# Shaping a nanobody against an Oxalobacter glutaredoxin domain-containing protein

The nanobody covers a mixed surface on a glutaredoxin domain-containing protein from Oxalobacter. Loops offer valines, a leucine, glycines, histidines and acidic residues, while a helical stretch presents methionine, alanine and tryptophan. All structures and outcomes here are computed, and none has been measured.

Target sequence: MKESIEMYVVEGHEACELACRFLESKGIPFKKIVVGVDMNLAVEMWARSGCHTLPQIFIGYDHVGGLPDLLDMAESGELERRVKAD

Starting nanobody: QVQLQESGGGLVQAGGSLRLSCAKSGRTFSTLAMGWFRQAPGKEREFVAAIRARSGSTNYADSVKGRFTILRDKGMNTAYLQMNSLEPEDTAVYYCAALEFDFEEGELELFWGQGTQVTVSS

A model of the two together, with the target as the first chain:
């Protein structure tokens, strides 16, 4: 119950769209942070992730990574465990 | 690869106006936004204003709302900052920034200009 998912995205990018659709298809709520809306969001993403690629995904304070990392977490069952805690 | 060149800075009396320009050149990707930051001596660089390439929507720091206006050309090769009702606390080096996205590599980069000095005397 306590952990939220946040995803940094840019509009029109295939990997970002796929990651969003993946979470939506599983009924997993997340906060979409569109980096083009505010330039400070790009700086924030880089500070949190250490990465310049998109998407960047977080569960609570833990950095998951990008689309491949999200899919790996789902395949192992770890994603379901994290989002269903509580 | 992306080069930003500011111009229009200088010395102005309190209550006066200046217009800054930023020209973007070199190899560019997809420009998402252009904007302005400023840094006063001994302080952290702070956000001033940004304008989105796609929508043209704008965003401003609270300290400059109603006094500053960001503008752009259609191609997002030039951004402008109209600064009115200038106050001594607006004194800073003003930096242009461009947020670029490489759709092929999936990479986001923020490019900076060299800065232009704005000094507001009382």
């Amino acid at each position: 119950m306590k952990e939220s998912i946040e995803m940094y995205v840019v509009e029109g990018h295939e990997a970002c769209e796929l990651a969003c659709r993946f979470l939506e298809s599983k009924g997993i709520p997340f906060k979409k942070i569109v980096v083009g809306v505010d330039m400070n969001l790009a700086v924030e993403m880089w500070a949190r992730s250490g990465c310049h690629t998109l998407p960047q995904i977080f569960i609570g304070y833990d950095h998951v990574g990008g689309l491949p990392d999200l899919l790996d977490m789902a395949e192992s069952g770890e994603l379901e465990r994290r989002v269903k805690a509580d | 690869q992306v080069q930003l060149q500011e111009s229009g800075g200088g010395l102005v009396q309190a209550g006066g106006s200046l217009r800054l320009s930023c020209a973007k050149s070199g190899r560019t990707f997809s420009t998402l936004a252009m904007g302005w930051f400023r840094q006063a001596p001994g302080k952290e660089r702070e956000f001033v204003a940004a304008i989105r390439a796609r929508s043209g929507s704008t965003n401003y720091a609270d300290s400059v709302k109603g006094r500053f206006t960001i503008l752009r050309d259609k191609g997002m090769n030039t951004a402008y900052l109209q600064m009115n009702s200038l106050e001594p606390e607006d004194t800073a080096v003003y930096y242009c920034a461009a947020l670029e996205f490489d759709f092929e590599e999936g990479e986001l980069e923020l490019f900076w200009g060299q800065g232009t000095q704005v000094t507001v005397s009382s």

Numbering runs sequentially along each chain, not by an antibody scheme. Every change is made in the nanobody, whose binding loops are CDR1, CDR2 and CDR3. Each mutant is built on and compared with the current lead, the best design so far.

## Mutant 1

Problem: Is Glu109→Met predicted to improve on the starting design?

Solution: No, the two are predicted to be roughly equal, so the lead stays. In CDR3, Glu109 only grazes target Trp46 and His52, and methionine grazes just Trp46. Nearby, binder Glu107 gains contact with target His52, while Leu108 loses a hydrogen bond to it. A hydrophobic side chain seems to find little to bury here.

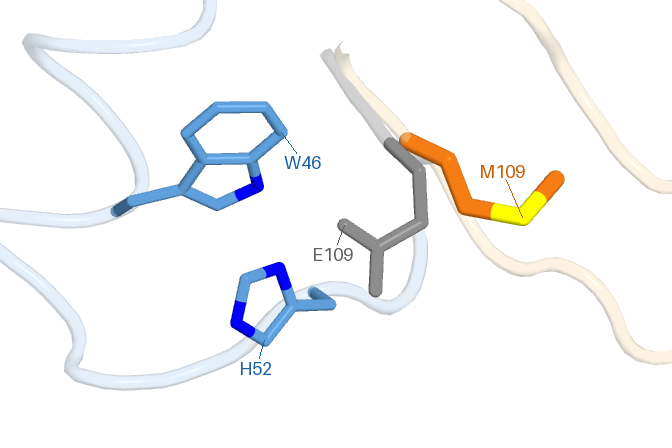
Glu109→Met, with the old side chain gray, the new one orange, and target Trp46 and His52 blue. Dashes in these pictures mark polar contacts in a single prediction; a bond that most other predictions lack is treated as absent in the text.

## Mutant 2

Problem: Is Leu108→Met bad news for binding?

Solution: Yes, predicted binding suffers. Leu108 in CDR3 nestles among target Val35, Ala42, Trp46 and Leu54, and its backbone hydrogen-bonds to His52. The mutant cannot be placed reliably. Since methionine is also hydrophobic, leucine's branched shape probably matters.

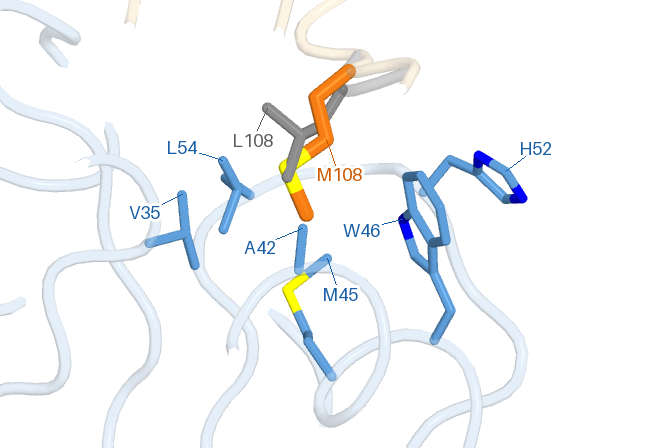
Leu108→Met among target Val35, Ala42, Trp46, His52 and Leu54.

## Mutant 3

Problem: If the current lead acquires Glu109→Pro, which way does binding move?

Solution: Sharply downward, by prediction. Glu109 hardly touches target Trp46 and His52, yet with proline no dependable complex emerges. Methionine is tolerated here, so proline's constrained backbone may be distorting the loop beside binder Leu108.

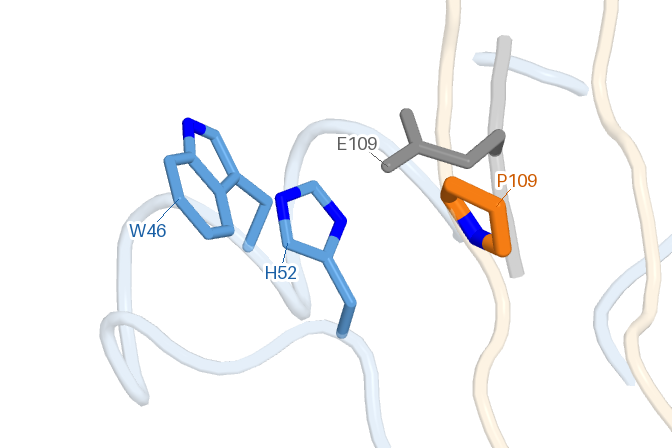
Glu109→Pro beside target Trp46 and His52.

## Mutant 4

Problem: Is Arg52→Lys likely to hurt the interaction?

Solution: No, the modelled interaction stays about the same, and the lead is unchanged. Arg52 in CDR2 forms a salt bridge with target Glu11 and rests against Gly36 and Val37. Lysine keeps the packing but loses the bridge, suggesting that this charge pair adds little.

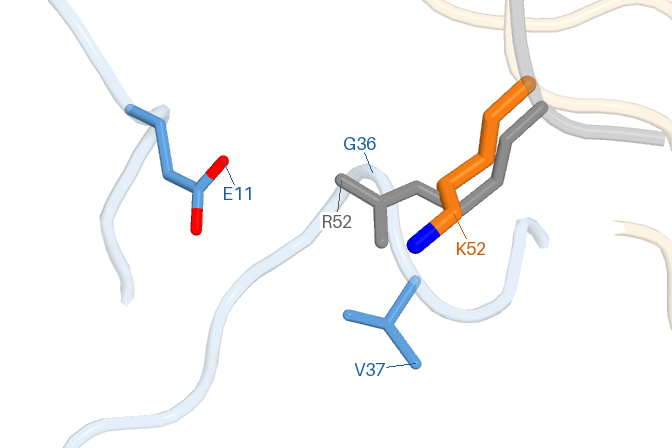
Arg52→Lys with target Glu11, Gly36 and Val37.

## Mutant 5

Problem: Would Leu108→Phe + Leu110→Phe bind less well than the current lead?

Solution: Yes, it is predicted to bind far less well. Both CDR3 leucines lie against target Trp46, with Leu108 also reaching Val35, Ala42 and Leu54. The mutant's placement is uncertain. The rings may be too bulky, though neither change is isolated.

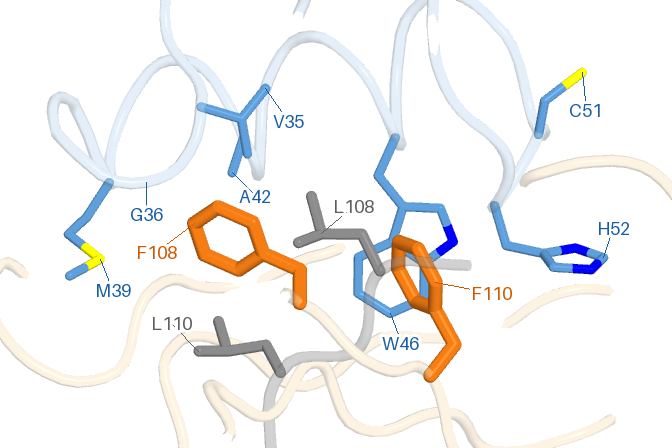
Leu108→Phe + Leu110→Phe near target Val35, Met39, Ala42, Trp46 and His52.

## Mutant 6

Problem: Is Ala33→Tyr predicted to improve on the current lead?

Solution: No, it is a large predicted step backward. The methyl group of Ala33 in CDR1 sits against target Met39, and tyrosine leaves no convincing binding arrangement. There is probably no room for a ring so close to the target.

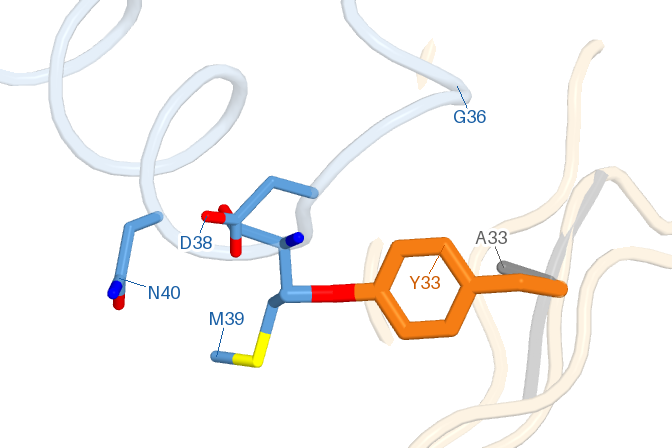
Ala33→Tyr near target Gly36, Asp38, Met39 and Asn40.

## Mutant 7

Problem: Does Leu99→Tyr + Leu110→Trp spell trouble for binding?

Solution: Yes, computed binding suffers badly. In the lead's CDR3, Leu99 meets target Ala42 and Leu110 meets Trp46. With both enlarged, the model cannot settle on a complex. Crowding against the target helix is plausible, but either change could be responsible.

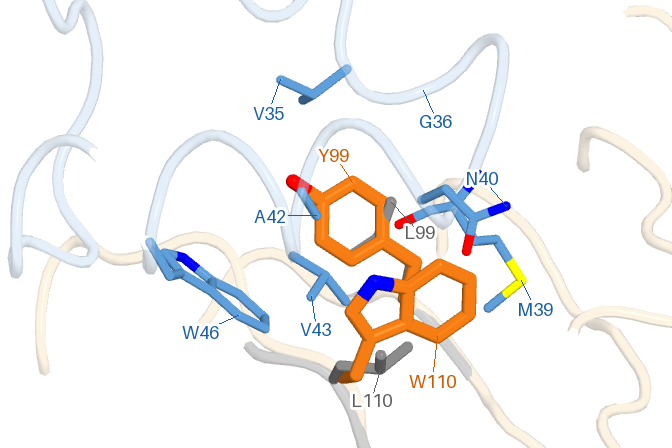
Leu99→Tyr + Leu110→Trp overlaid on the lead's pose, near target Met39, Ala42, Val43 and Trp46.

## Mutant 8

Problem: Suppose the current lead acquires Arg54→Asn + Leu108→Gly. Where does binding go?

Solution: Downward, in the prediction. The changes remove the CDR2 charge that pairs with target Glu11 and the CDR3 side chain lodged among Val35, Ala42, Trp46 and Leu54. No trustworthy pose remains. Glycine may empty that pocket and loosen the loop, although the two effects cannot be separated.

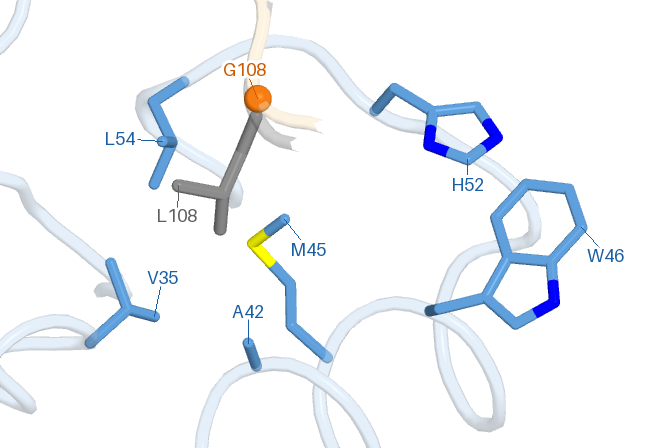
Leu108→Gly with target Val35, Ala42, Trp46, His52 and Leu54.

## Mutant 9

Problem: Is Arg54→Ser + Asn59→Met likely to harm the interaction?

Solution: No, it is predicted to help, and this mutant becomes the current lead. In CDR2, Ser54 gives up the salt bridge to target Glu11 and makes no lasting contact. Where Asn59 only brushes target Asp38, Met59 packs against Val37 and Asp38. Binder Ala50 also gains target Val37, while Arg52 loses Gly36. Added nonpolar packing may outweigh the lost bridge, but neither change can take sole credit.

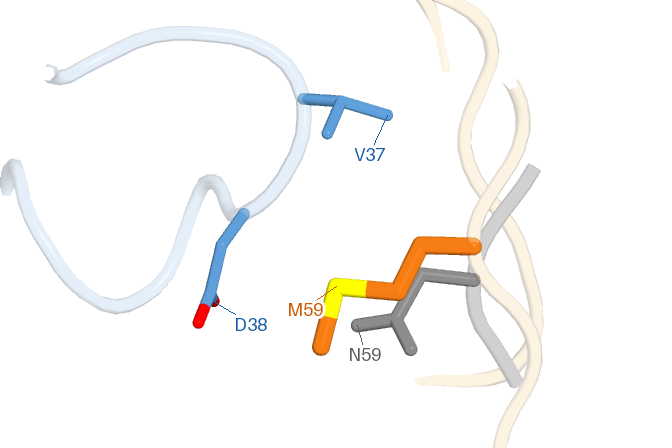
Asn59→Met beside target Val37 and Asp38.

## Mutant 10

Problem: Would Phe103→Lys + Leu108→Met bind less well than the current lead?

Solution: Yes, far less well, as modelled. Phe103 in CDR3 covers target Gly12 and His13, while Leu108 now contacts Val35, Ala42 and Leu54. The mutant has no reliable placement. Leu108→Met alone sets back the starting design, and trading a ring for a charge may compound the damage.

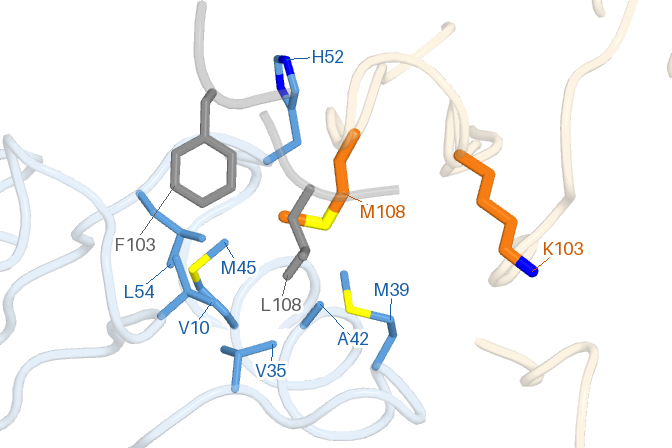
Phe103→Lys + Leu108→Met with target Val10, Val35, Ala42, His52 and Leu54.

## Mutant 11

Problem: Is Leu99→Lys expected to be an improvement?

Solution: No, the prediction is a large step backward. In this lead, Leu99 of CDR3 lies against target Gly36 and Met39, and lysine leaves the complex poorly defined. Burying a charge against this largely nonpolar patch is probably costly.

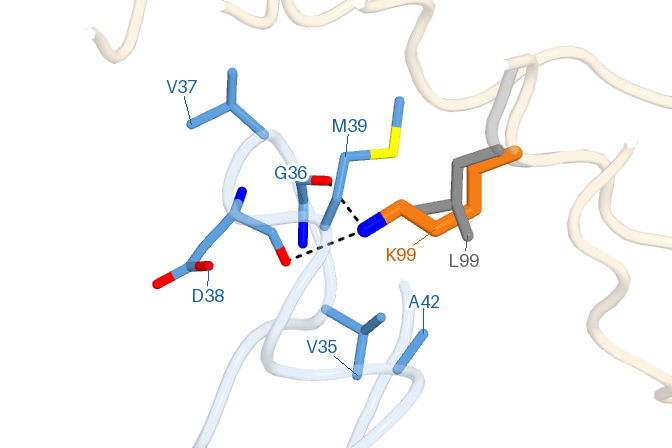
Leu99→Lys near target Val35, Gly36, Met39 and Ala42.

## Mutant 12

Problem: Is Ala33→Tyr + Leu108→Phe bad news for binding?

Solution: Yes, predicted binding suffers greatly. Ala33 skims target Gly36, Val37 and Met39, and Leu108 fills the space by Val35, Ala42 and Leu54. No credible pose accompanies the two rings. Ala33→Tyr alone is very damaging in the starting design, so phenylalanine's share is unclear.

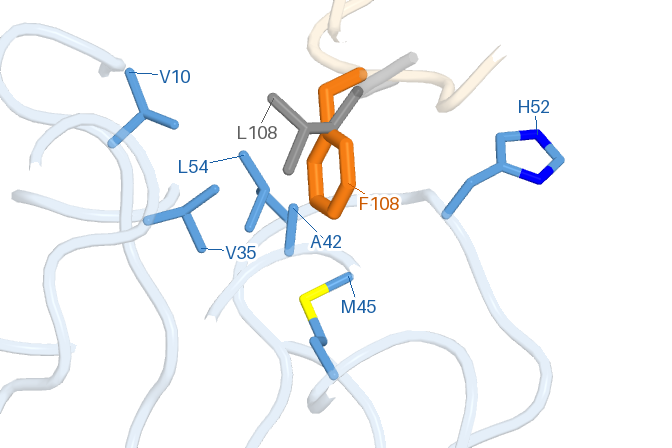
Leu108→Phe among target Val35, Ala42, Met45, His52 and Leu54.

## Mutant 13

Problem: If the current lead takes on Phe103→Tyr, which way does binding move?

Solution: Probably nowhere: predicted binding stays about flat, and Phe103 is retained. Tyrosine preserves the ring's contact with target Gly12 and His13 and adds a hydrogen bond to the Glu11 backbone. That bond may only repay the cost of taking the hydroxyl out of water.

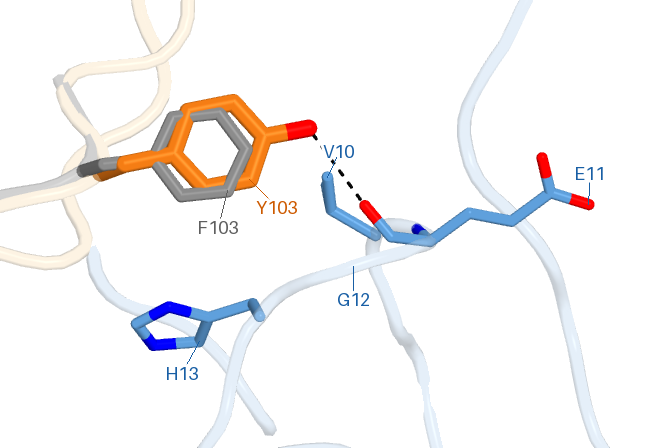
Phe103→Tyr with target Val10, Glu11, Gly12 and His13.

## Mutant 14

Problem: Is Ala33→Ser likely to hurt the interaction?

Solution: No, it is expected to help greatly, and it joins the current lead. Alanine makes only glancing contact with target Gly36, Val37 and Met39, whereas serine hydrogen-bonds to the Gly36 backbone. Binder Ala97 also gains contact with target Met39. Serine apparently supplies a polar partner while fitting a space too tight for tyrosine.

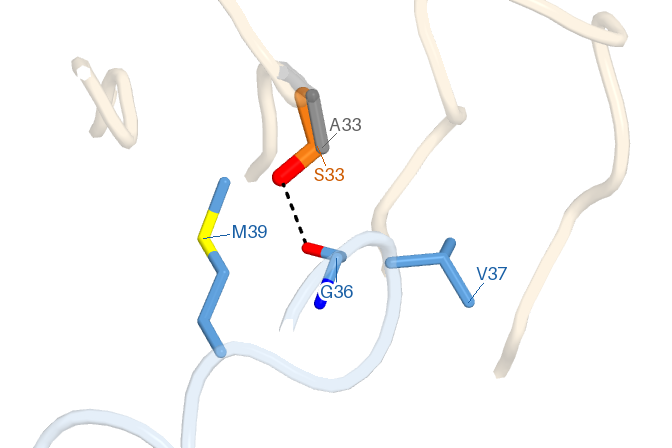
Ala33→Ser beside target Gly36, Val37 and Met39.

## Mutant 15

Problem: Would Phe101→Asn bind less well than the current lead?

Solution: Yes, it is computed to bind far less well. Phe101 in CDR3 spans target Val10, His13 and Leu54, and with asparagine the nanobody cannot be positioned with confidence. A small polar amide probably cannot replace that broad hydrophobic face.

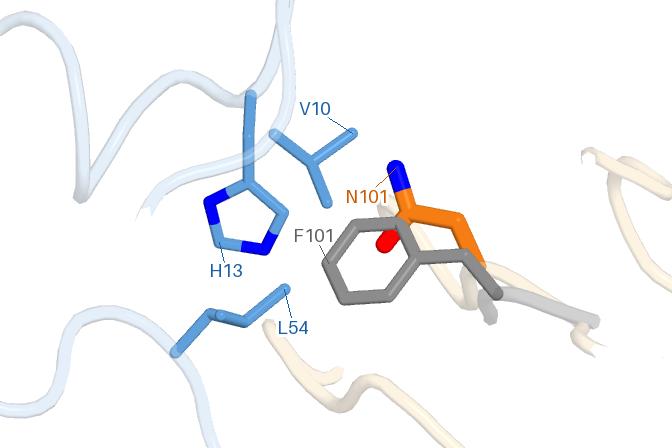
Phe101→Asn among target Val10, His13 and Leu54.

## Mutant 16

Problem: Is Arg52→Ser predicted to improve on the current lead?

Solution: Yes, it is a predicted improvement and is carried forward. Serine keeps the contact with target Val37 and drops the Glu11 salt bridge. Target Met39 gains binder Ala50 as a neighbor but loses Leu99 and Leu110. Lysine also drops the bridge without benefit, albeit in an earlier lead, so a shorter side chain may let CDR2 settle better. The contacts alone do not explain the gain.

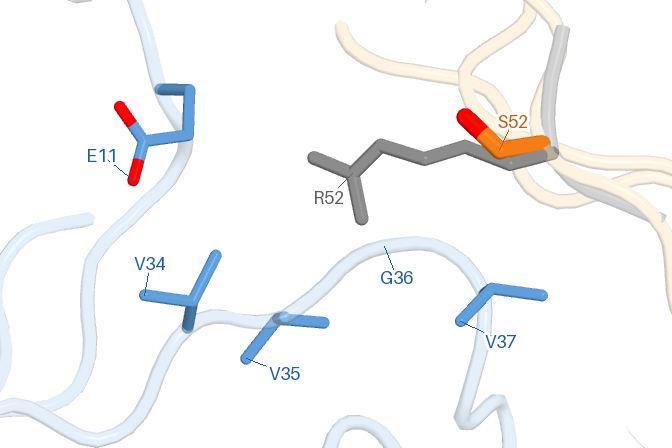
Arg52→Ser near target Glu11, Gly36 and Val37.

## Mutant 17

Problem: Does Ala50→Arg mean trouble for binding?

Solution: Yes, modelled binding suffers severely. Arginine keeps this CDR2 position's contacts with target Val37 and Met39 and adds a hydrogen bond to the Val37 backbone. However, binder Ser33 loses its bond to target Gly36, Ser52 leaves Val37, and neighboring packing is reshuffled. The long side chain seems to disrupt more than it adds.

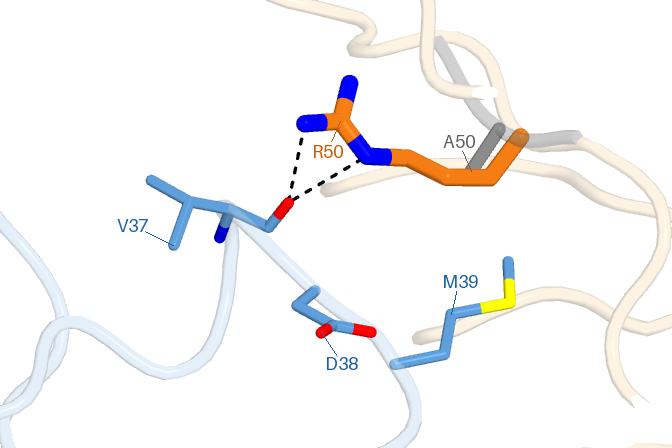
Ala50→Arg beside target Val37, Asp38 and Met39.

## The resulting design

The best design carries Ala33→Ser + Arg52→Ser + Arg54→Ser + Asn59→Met. It is predicted to bind far better than the start, with a confidently modelled interface.

Final nanobody: QVQLQESGGGLVQAGGSLRLSCAKSGRTFSTLSMGWFRQAPGKEREFVAAISASSGSTMYADSVKGRFTILRDKGMNTAYLQMNSLEPEDTAVYYCAALEFDFEEGELELFWGQGTQVTVSS

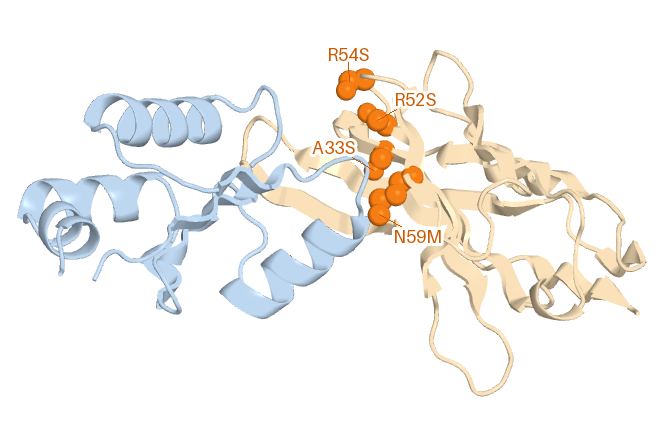
The final complex, with the target pale blue, the nanobody pale orange, and side chains that differ from the start as orange spheres.

## What this target wants

The predictions favor a closely fitted hydrophobic CDR3. Binder Phe101 covers target Val10, His13 and Leu54, and position 103 accepts phenylalanine or tyrosine over Gly12 and His13. Leucines at binder positions 99, 108 and 110 suit the surface around target Ala42 and Trp46. The backbones of binder Gly106 and Leu108 hydrogen-bond to target Leu54 and His52, respectively.

Facing target Gly36 to Met39, the predictions favor small binder residues: a hydrogen-bonding serine at 33, alanine at 50 and serine at 52. Binder Met59 and Ser54 are favored as a pair, and salt bridges to target Glu11 appear dispensable.

In the binder, they argue against bulk at 33 or 50, lysine at 99, a small polar residue at 101, proline at 109 and replacing Leu108. Aromatics at 99 or 110 and lysine at 103 also look unfavorable, though that evidence comes only from combined changes.